The target is Addiction module antidote protein.

Target sequence: METTRFDIADYLDSEEMIAEYLNTVLEDGDSSDLIVAIGHIAKSIGMTKIAEKTGMSRPSLYKALSDGAKPQFGTIMKVLKAIGGQIKVKPMSA

Starting minibinder sequence: SRRVVVLYAAELKVMTRRFREKGATAEEFRRALEALNDDYLEKTGRPFMSRAEMEATIREYAQ

Backbone model:
């Protein structure tokens, strides 16, 4: 019986893999791409655990990370910190 | 759409790194790449990579 289906959450099982995914999305993606990427990471870690770390209810977390959501930047920063990420700014020009 | 392409490009990069770290064969990588391409096709109605692009990617992995 074949059960293999592609699911990115299966690959996001270490801090290094999560960071590579998130950083790659940030290279060319927009805020909508970022929200989707964070959602996949949160699903891989566990939505209950992320809700606990952020102090958000599970329904609020699901809503904030839904496709097409427009969460406030403070919410995004909170979730990024909860998944073990941080934002570093690099200059765009040489 | 263009947004979906960015997400799948990131997914390919993550998948490739994991396969290299595990020492997976080119045949194992091909199967995973085919699954990723099939998932993109299912969601968008278009292939993520052409057959030629997939073969080039697999050759690069095998180096």
């Amino acid at each position: 019986m074949e059960t293999t289906r592609f699911d990115i959450a299966d690959y996001l099982d270490s801090e290094e893999m999560i960071a590579e995914y998130l950083n790659t999305v940030l290279e060319d993606g927009d805020s909508s791409d970022l929200i989707v990427a964070i959602g996949h990471i949160a699903k891989s870690i566990g939505m209950t655990k992320i809700a606990e770390k952020t102090g958000m209810s599970r329904p609020s977390l699901y809503k904030a990370l839904s496709d097409g959501a427009k969460p406030q930047f403070g919410t995004i920063m909170k979730v990024l910190k909860a998944i073990g990420g941080q934002i570093k700014v690099k200059p765009m020009s040489a | 759409s263009r947004r979906v392409v960015v997400l799948y490009a990131a997914e390919l990069k993550v998948m490739t790194r994991r396969f290299r770290e595990k020492g997976a064969t080119a045949e194992e990588f091909r199967r995973a790449l085919e699954a990723l391409n099939d998932d993109y096709l299912e969601k968008t109605g278009r292939p993520f990579m052409s057959r030629a692009e997939m073969e080039a990617t697999i050759r690069e992995y095998a180096q």

The structures described here are computed models of target and binder, and every binding outcome is a prediction drawn from them, not a measurement.

## Variant 1: V6G

Introducing V6G into the binder increases its predicted affinity for the target. V6, in the binder's first helix, rests against target D28, whereas glycine only grazes target D28, G29 and D33. Binder R3 stops leaning on target D33, but binder L7 now meets target Y21, binder A10 meets target V25, and binder E11 forms a hydrogen bond to target Y21. Removing the side chain may let the helix settle more snugly. This variant becomes the working design.

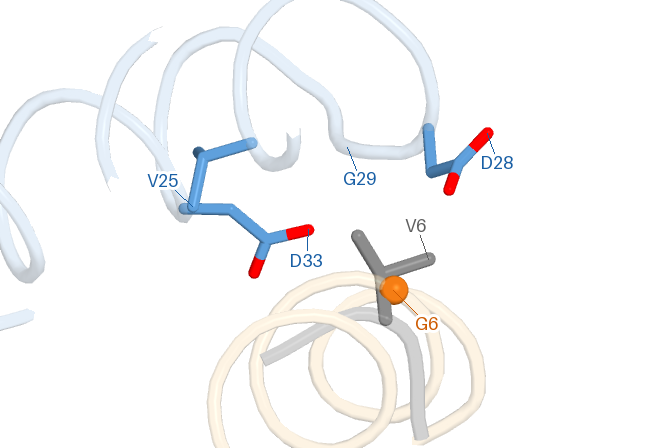
V6G is shown with target V25, D28, G29 and D33, with the old side chain in gray, the new residue in orange and the target residues in blue. These views use one predicted model apiece and draw its polar contacts as dashes; some don't hold up in repeat predictions, and the text doesn't count them.

## Variant 2: L36V

The mutation is L36V, and the predicted effect is a looser hold on the target. L36, in the binder's second helix, lies against the ring of target F6. Valine is shorter and less suited to a helix, either of which might matter, but the modeled complex is too uncertain to show what happens to the contact. L36 stays.

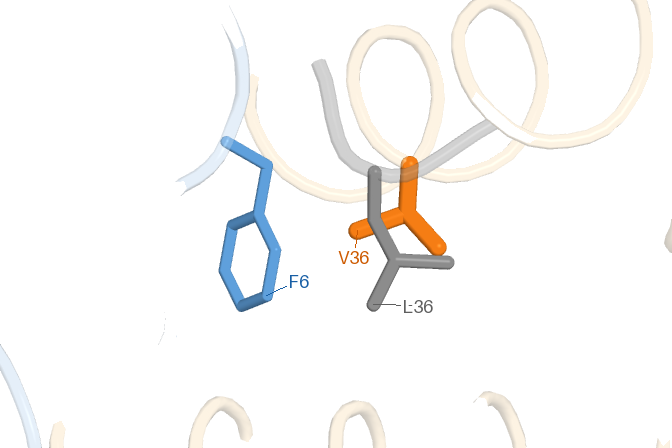
L36V is shown beside target F6.

## Variant 3: L36P

With L36P, the binder is predicted to bind more loosely than the working design. Proline still touches target F6, and binder R3 and R18 pick up contacts, but binder E11 loses its hydrogen bonds to target Y21 and H40. Proline lacks the backbone amide hydrogen that a helix uses, so it may distort the second helix and shift the first. The mutation is set aside.

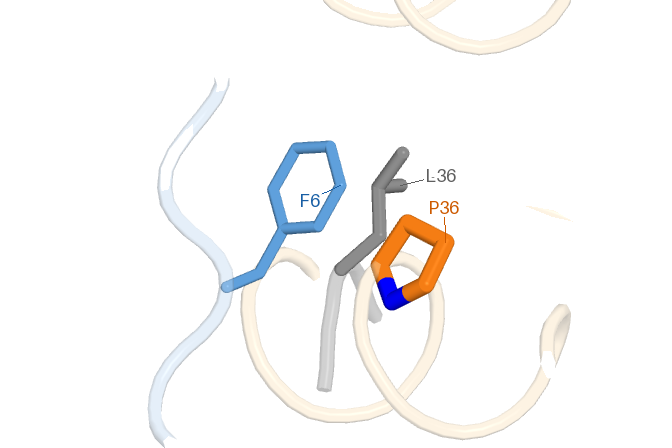
L36P appears next to target F6.

## Variant 4: R3H

For R3H, the computed verdict is that the mutation is inconsequential. R3, in a loop at the binder's N-terminus, only brushes target D30 and D33, and histidine settles against target S32 instead. Binder E11 loses its hydrogen bond to target H40, which suggests that this bond is not decisive on its own. The working design keeps R3.

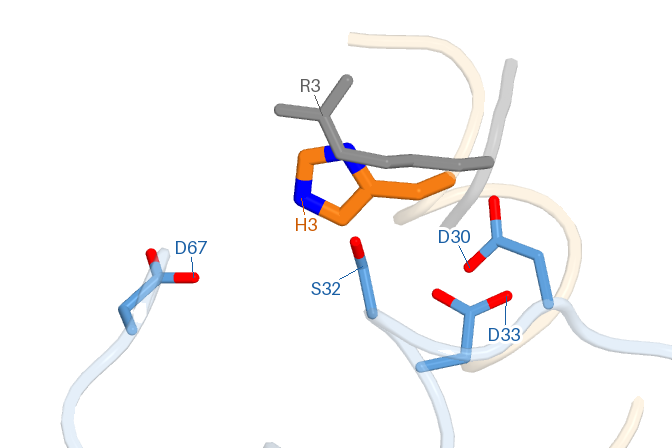
R3H is shown among target D30, S32, D33 and D67.

## Variant 5: L36G

The L36G variant is predicted to bind the target far worse. Glycine removes the entire side chain that meets target F6 and makes the backbone more flexible. No reliable arrangement of the complex emerges, so the cause is uncertain, although a larger penalty than with valine or proline fits a need for hydrophobic bulk. Leucine is retained.

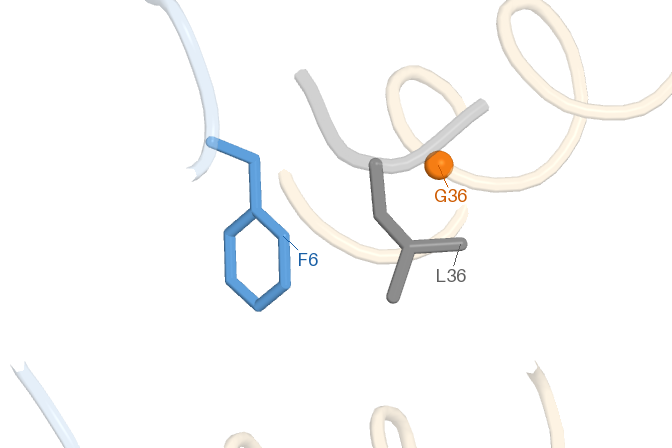
L36G is drawn with target F6.

## Variant 6: F19L

Comparing F19L with the working design gives a large predicted advantage to the variant. Both side chains, in the first helix, lie against target Y11, and the only new contact is between binder R18 and target D13. The smaller leucine may fit beside the tyrosine more easily, but the contacts do not account for the size of the gain. F19L is carried forward with V6G.

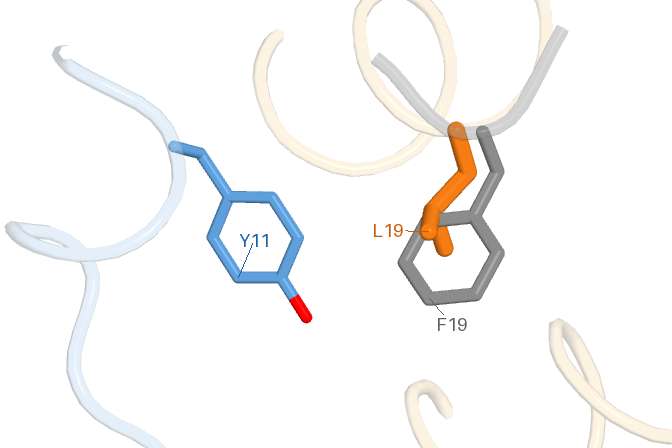
F19L is shown beside target Y11.

## Variant 7: K13E

Introducing K13E sharply decreases the binder's predicted affinity. K13, in the first helix, lies across target T24 and forms a salt bridge with target D28. Glutamate gives up these interactions and places a negative charge near that aspartate. Attraction probably turns into repulsion, and a new contact between binder R3 and target D30 does not compensate. K13 stays.

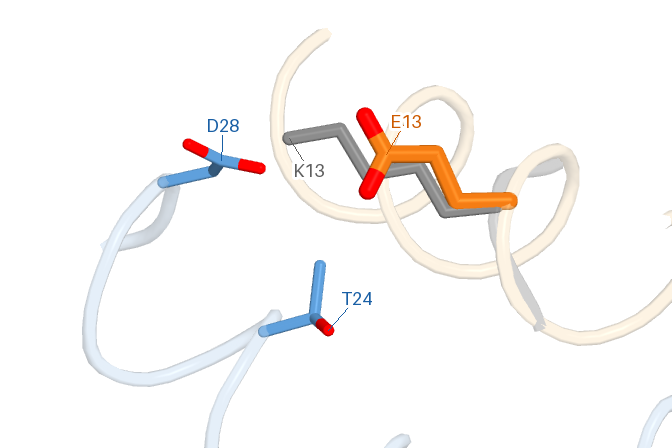
K13E appears with target T24 and D28.

## Variant 8: A35P

The change is A35P, and the binder's modeled hold becomes much looser. A35, in the second helix, touches target F6, while proline touches both target T4 and F6. Despite other added contacts, binder D39 leaves target F6, binder K13 loses its salt bridge to target D28, and binder E11 loses its hydrogen bond to target H40. Losses on both helices suggest that proline disturbs how the whole binder sits. Alanine is kept.

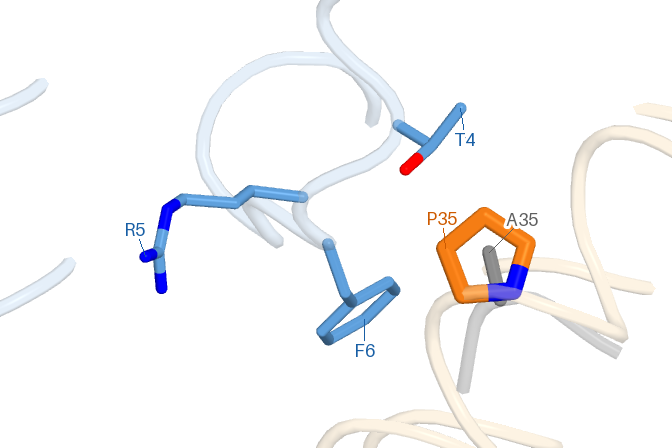
A35P is drawn with target T4, R5 and F6.

## Variant 9: V4F

V4F yields a binder predicted to be tighter than the working design. V4, in the N-terminal loop, scarcely reaches target D33, whereas phenylalanine rests on target D67. Binder R3 also forms a salt bridge with target D67, and binder L7 gains contact with target A37. The benefit could come from the ring itself or from a repositioned loop. V4F joins the working design.

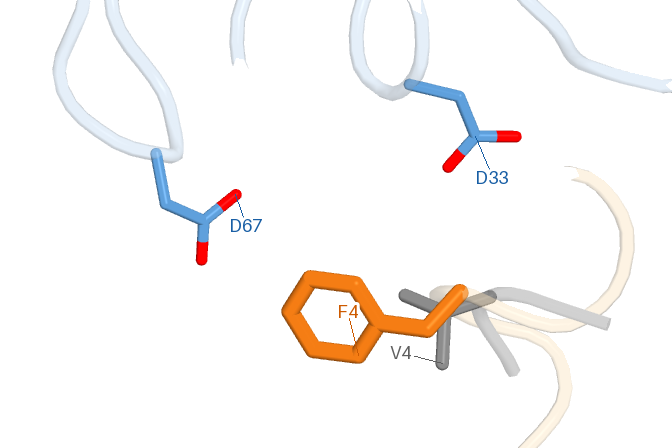
V4F is shown with target D33 and D67.

## Variant 10: E42D

E42D is judged inconsequential for predicted binding. E42, in the second helix, forms a salt bridge with target R5. Aspartate keeps the charge but is one methylene shorter and makes no lasting contact with the target. The bridge apparently contributes little, as is common when water competes for both charges. E42 remains.

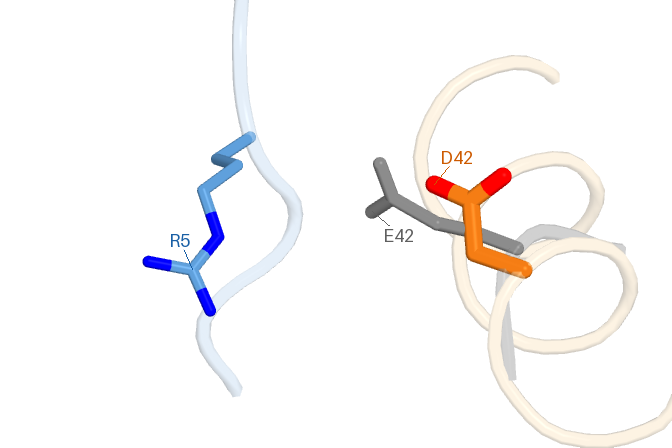
E42D appears beside target R5.

## Variant 11: L7W

The L7W variant is expected to bind much worse. L7, in the first helix, nestles among target Y21, D33, V36 and A37. Tryptophan keeps these neighbors and adds target V25, but binder A10 loses that same valine, and binder E11 loses its packing against target Y21 and its hydrogen bond to target H40. The large ring seems to crowd the site at its neighbors' expense. L7 stays.

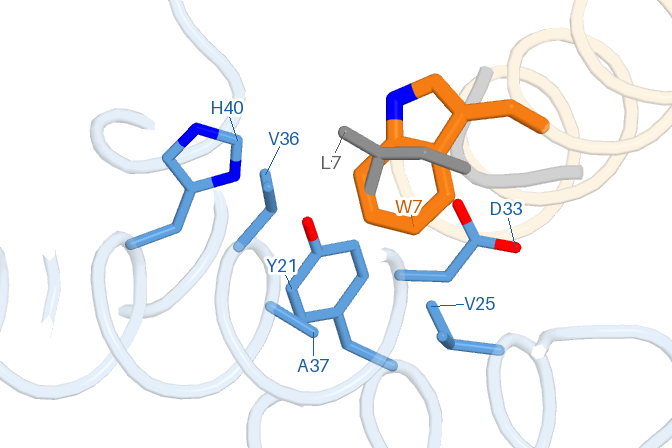
L7W is shown among target Y21, V25, D33, V36, A37 and H40.

## Variant 12: F4A

Between F4A and the working design, the prediction is a tie. Alanine gives up the contact with target D67 and only skims target D33, so the ring is unlikely to explain the earlier gain from V4F. Perhaps the loop benefits from losing the β-branched valine, though the contacts do not settle this. F4 is retained.

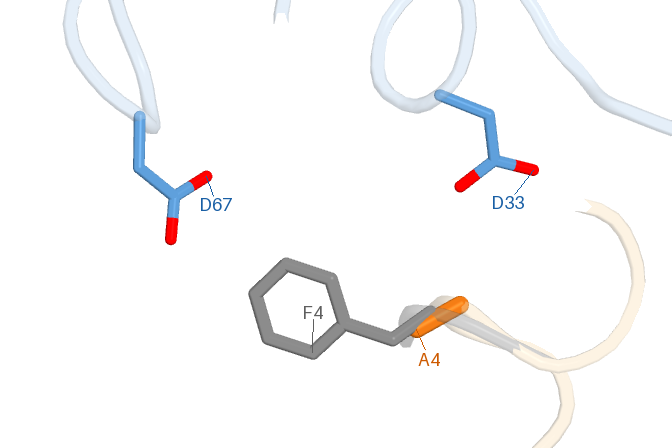
F4A is drawn with target D33 and D67.

## Variant 13: L7Q

Introducing L7Q greatly lowers the computed affinity. Glutamine still meets target D33 and V36 but loses leucine's contacts with target Y21 and A37. Its polar amide is probably a poor match for this largely hydrophobic site. Together with L7W, the result suggests that the position needs both nonpolar character and moderate size. Leucine is kept.

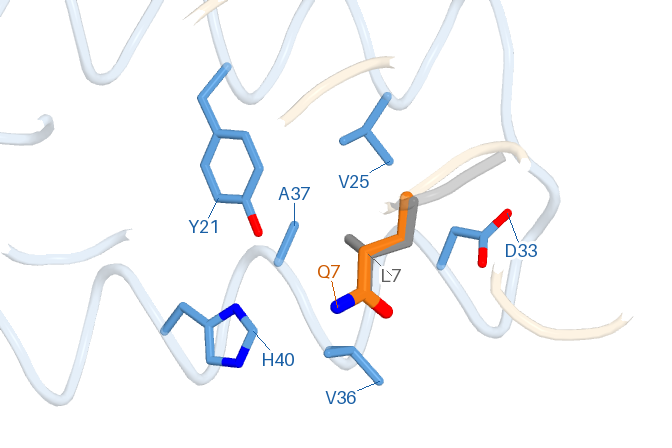
L7Q appears among target Y21, V25, D33, V36, A37 and H40.

## Variant 14: L36F

The mutation is L36F, and the predicted hold is neither tighter nor looser. Phenylalanine lies against target F6, as leucine does. Since valine, proline and glycine all fare worse, the position appears to need a large hydrophobic residue compatible with a helix, with no extra reward for an aromatic ring. The working design keeps L36.

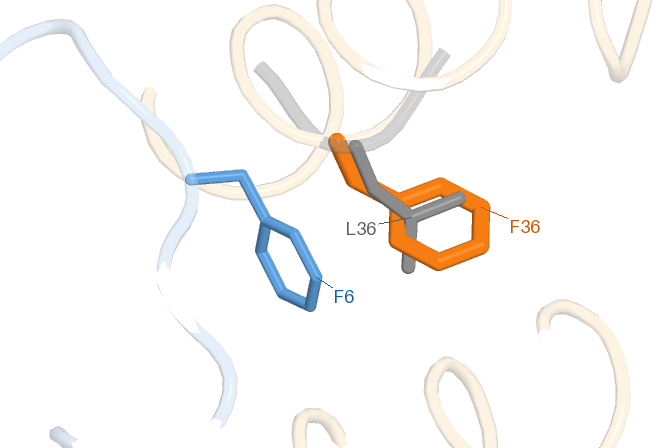
L36F is shown next to target F6.

## Variant 15: M15R

With M15R, the binder is predicted to be far looser than the working design. Both residues, in the first helix, contact target F6 and Y11, but arginine brings a charge to this aromatic patch. Binder E11 loses its hydrogen bond and packing with target Y21, binder A10 shifts from target V25 to Y21, and binder G6 and K13 gain contacts. The cost of partly burying a charge, along with this rearrangement, plausibly explains the loss. M15 stays.

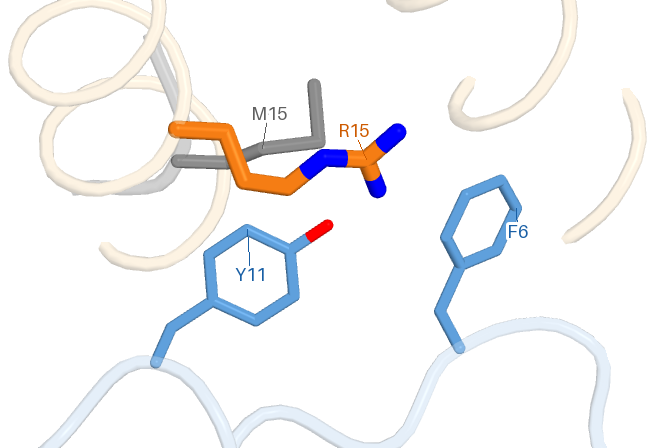
M15R is drawn with target F6 and Y11.

## Variant 16: E21L

The computed verdict on E21L is neutral. E21, in the first helix, makes only glancing contact with target M17, and leucine does no more. The position seems too peripheral for added hydrophobicity to help. E21 remains.

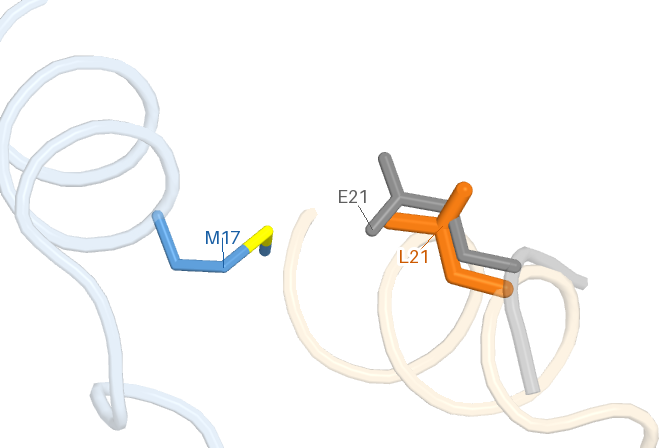
E21L appears beside target M17.

## Variant 17: R18Y

The R18Y variant is predicted to bind about as well as the working design. R18, in the first helix, lies along target Y11, D13 and M17 and forms a salt bridge with the aspartate. Tyrosine covers the same residues and offers target D13 a hydrogen bond instead. A long side chain with a hydrogen bond donor therefore appears sufficient, even without a charge. R18 is retained.

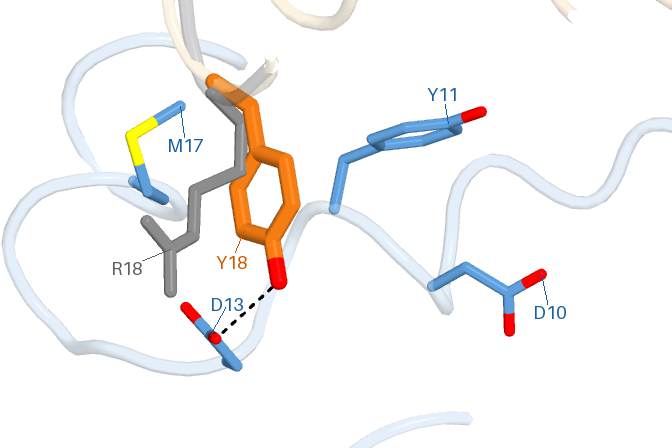
R18Y is shown with target D10, Y11, D13 and M17.

## The final design

The best design of the series carries V4F+V6G+F19L. It is predicted to bind far better than the starting design, and its interface is modeled with confidence.

Final sequence: SRRFVGLYAAELKVMTRRLREKGATAEEFRRALEALNDDYLEKTGRPFMSRAEMEATIREYAQ

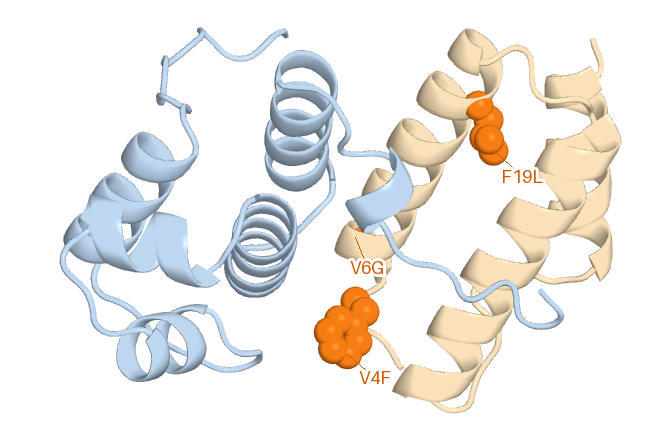
The whole final complex is shown with the target in pale blue, the binder in pale orange and the side chains that differ from the start as orange spheres.

## What the target wants from a binder

The predictions favor an interface carried mainly by well-fitted hydrophobic residues on the binder's first helix: L7 against target Y21, V36 and A37, M15 against target F6 and Y11, and leucine in preference to phenylalanine at position 19, beside target Y11. Glycine is favored over valine at binder position 6. The second helix covers target F6 and needs a large nonpolar side chain, leucine or phenylalanine, at position 36. Binder A10, E11, V14 and R17 also line the modeled interface, although no variant tests them.

Among polar residues, the predictions favor lysine at binder position 13, opposite target D28, and either arginine or tyrosine at position 18, opposite target D13. Binder positions 3, 21 and 42 tolerate the mutations tried, and position 4 does about as well with alanine as with phenylalanine.

The changes to avoid in the binder, according to the predictions, are proline at position 35 or 36, a small residue at 36, an oversized or polar residue at 7, a positive charge at 15 and a negative charge at 13.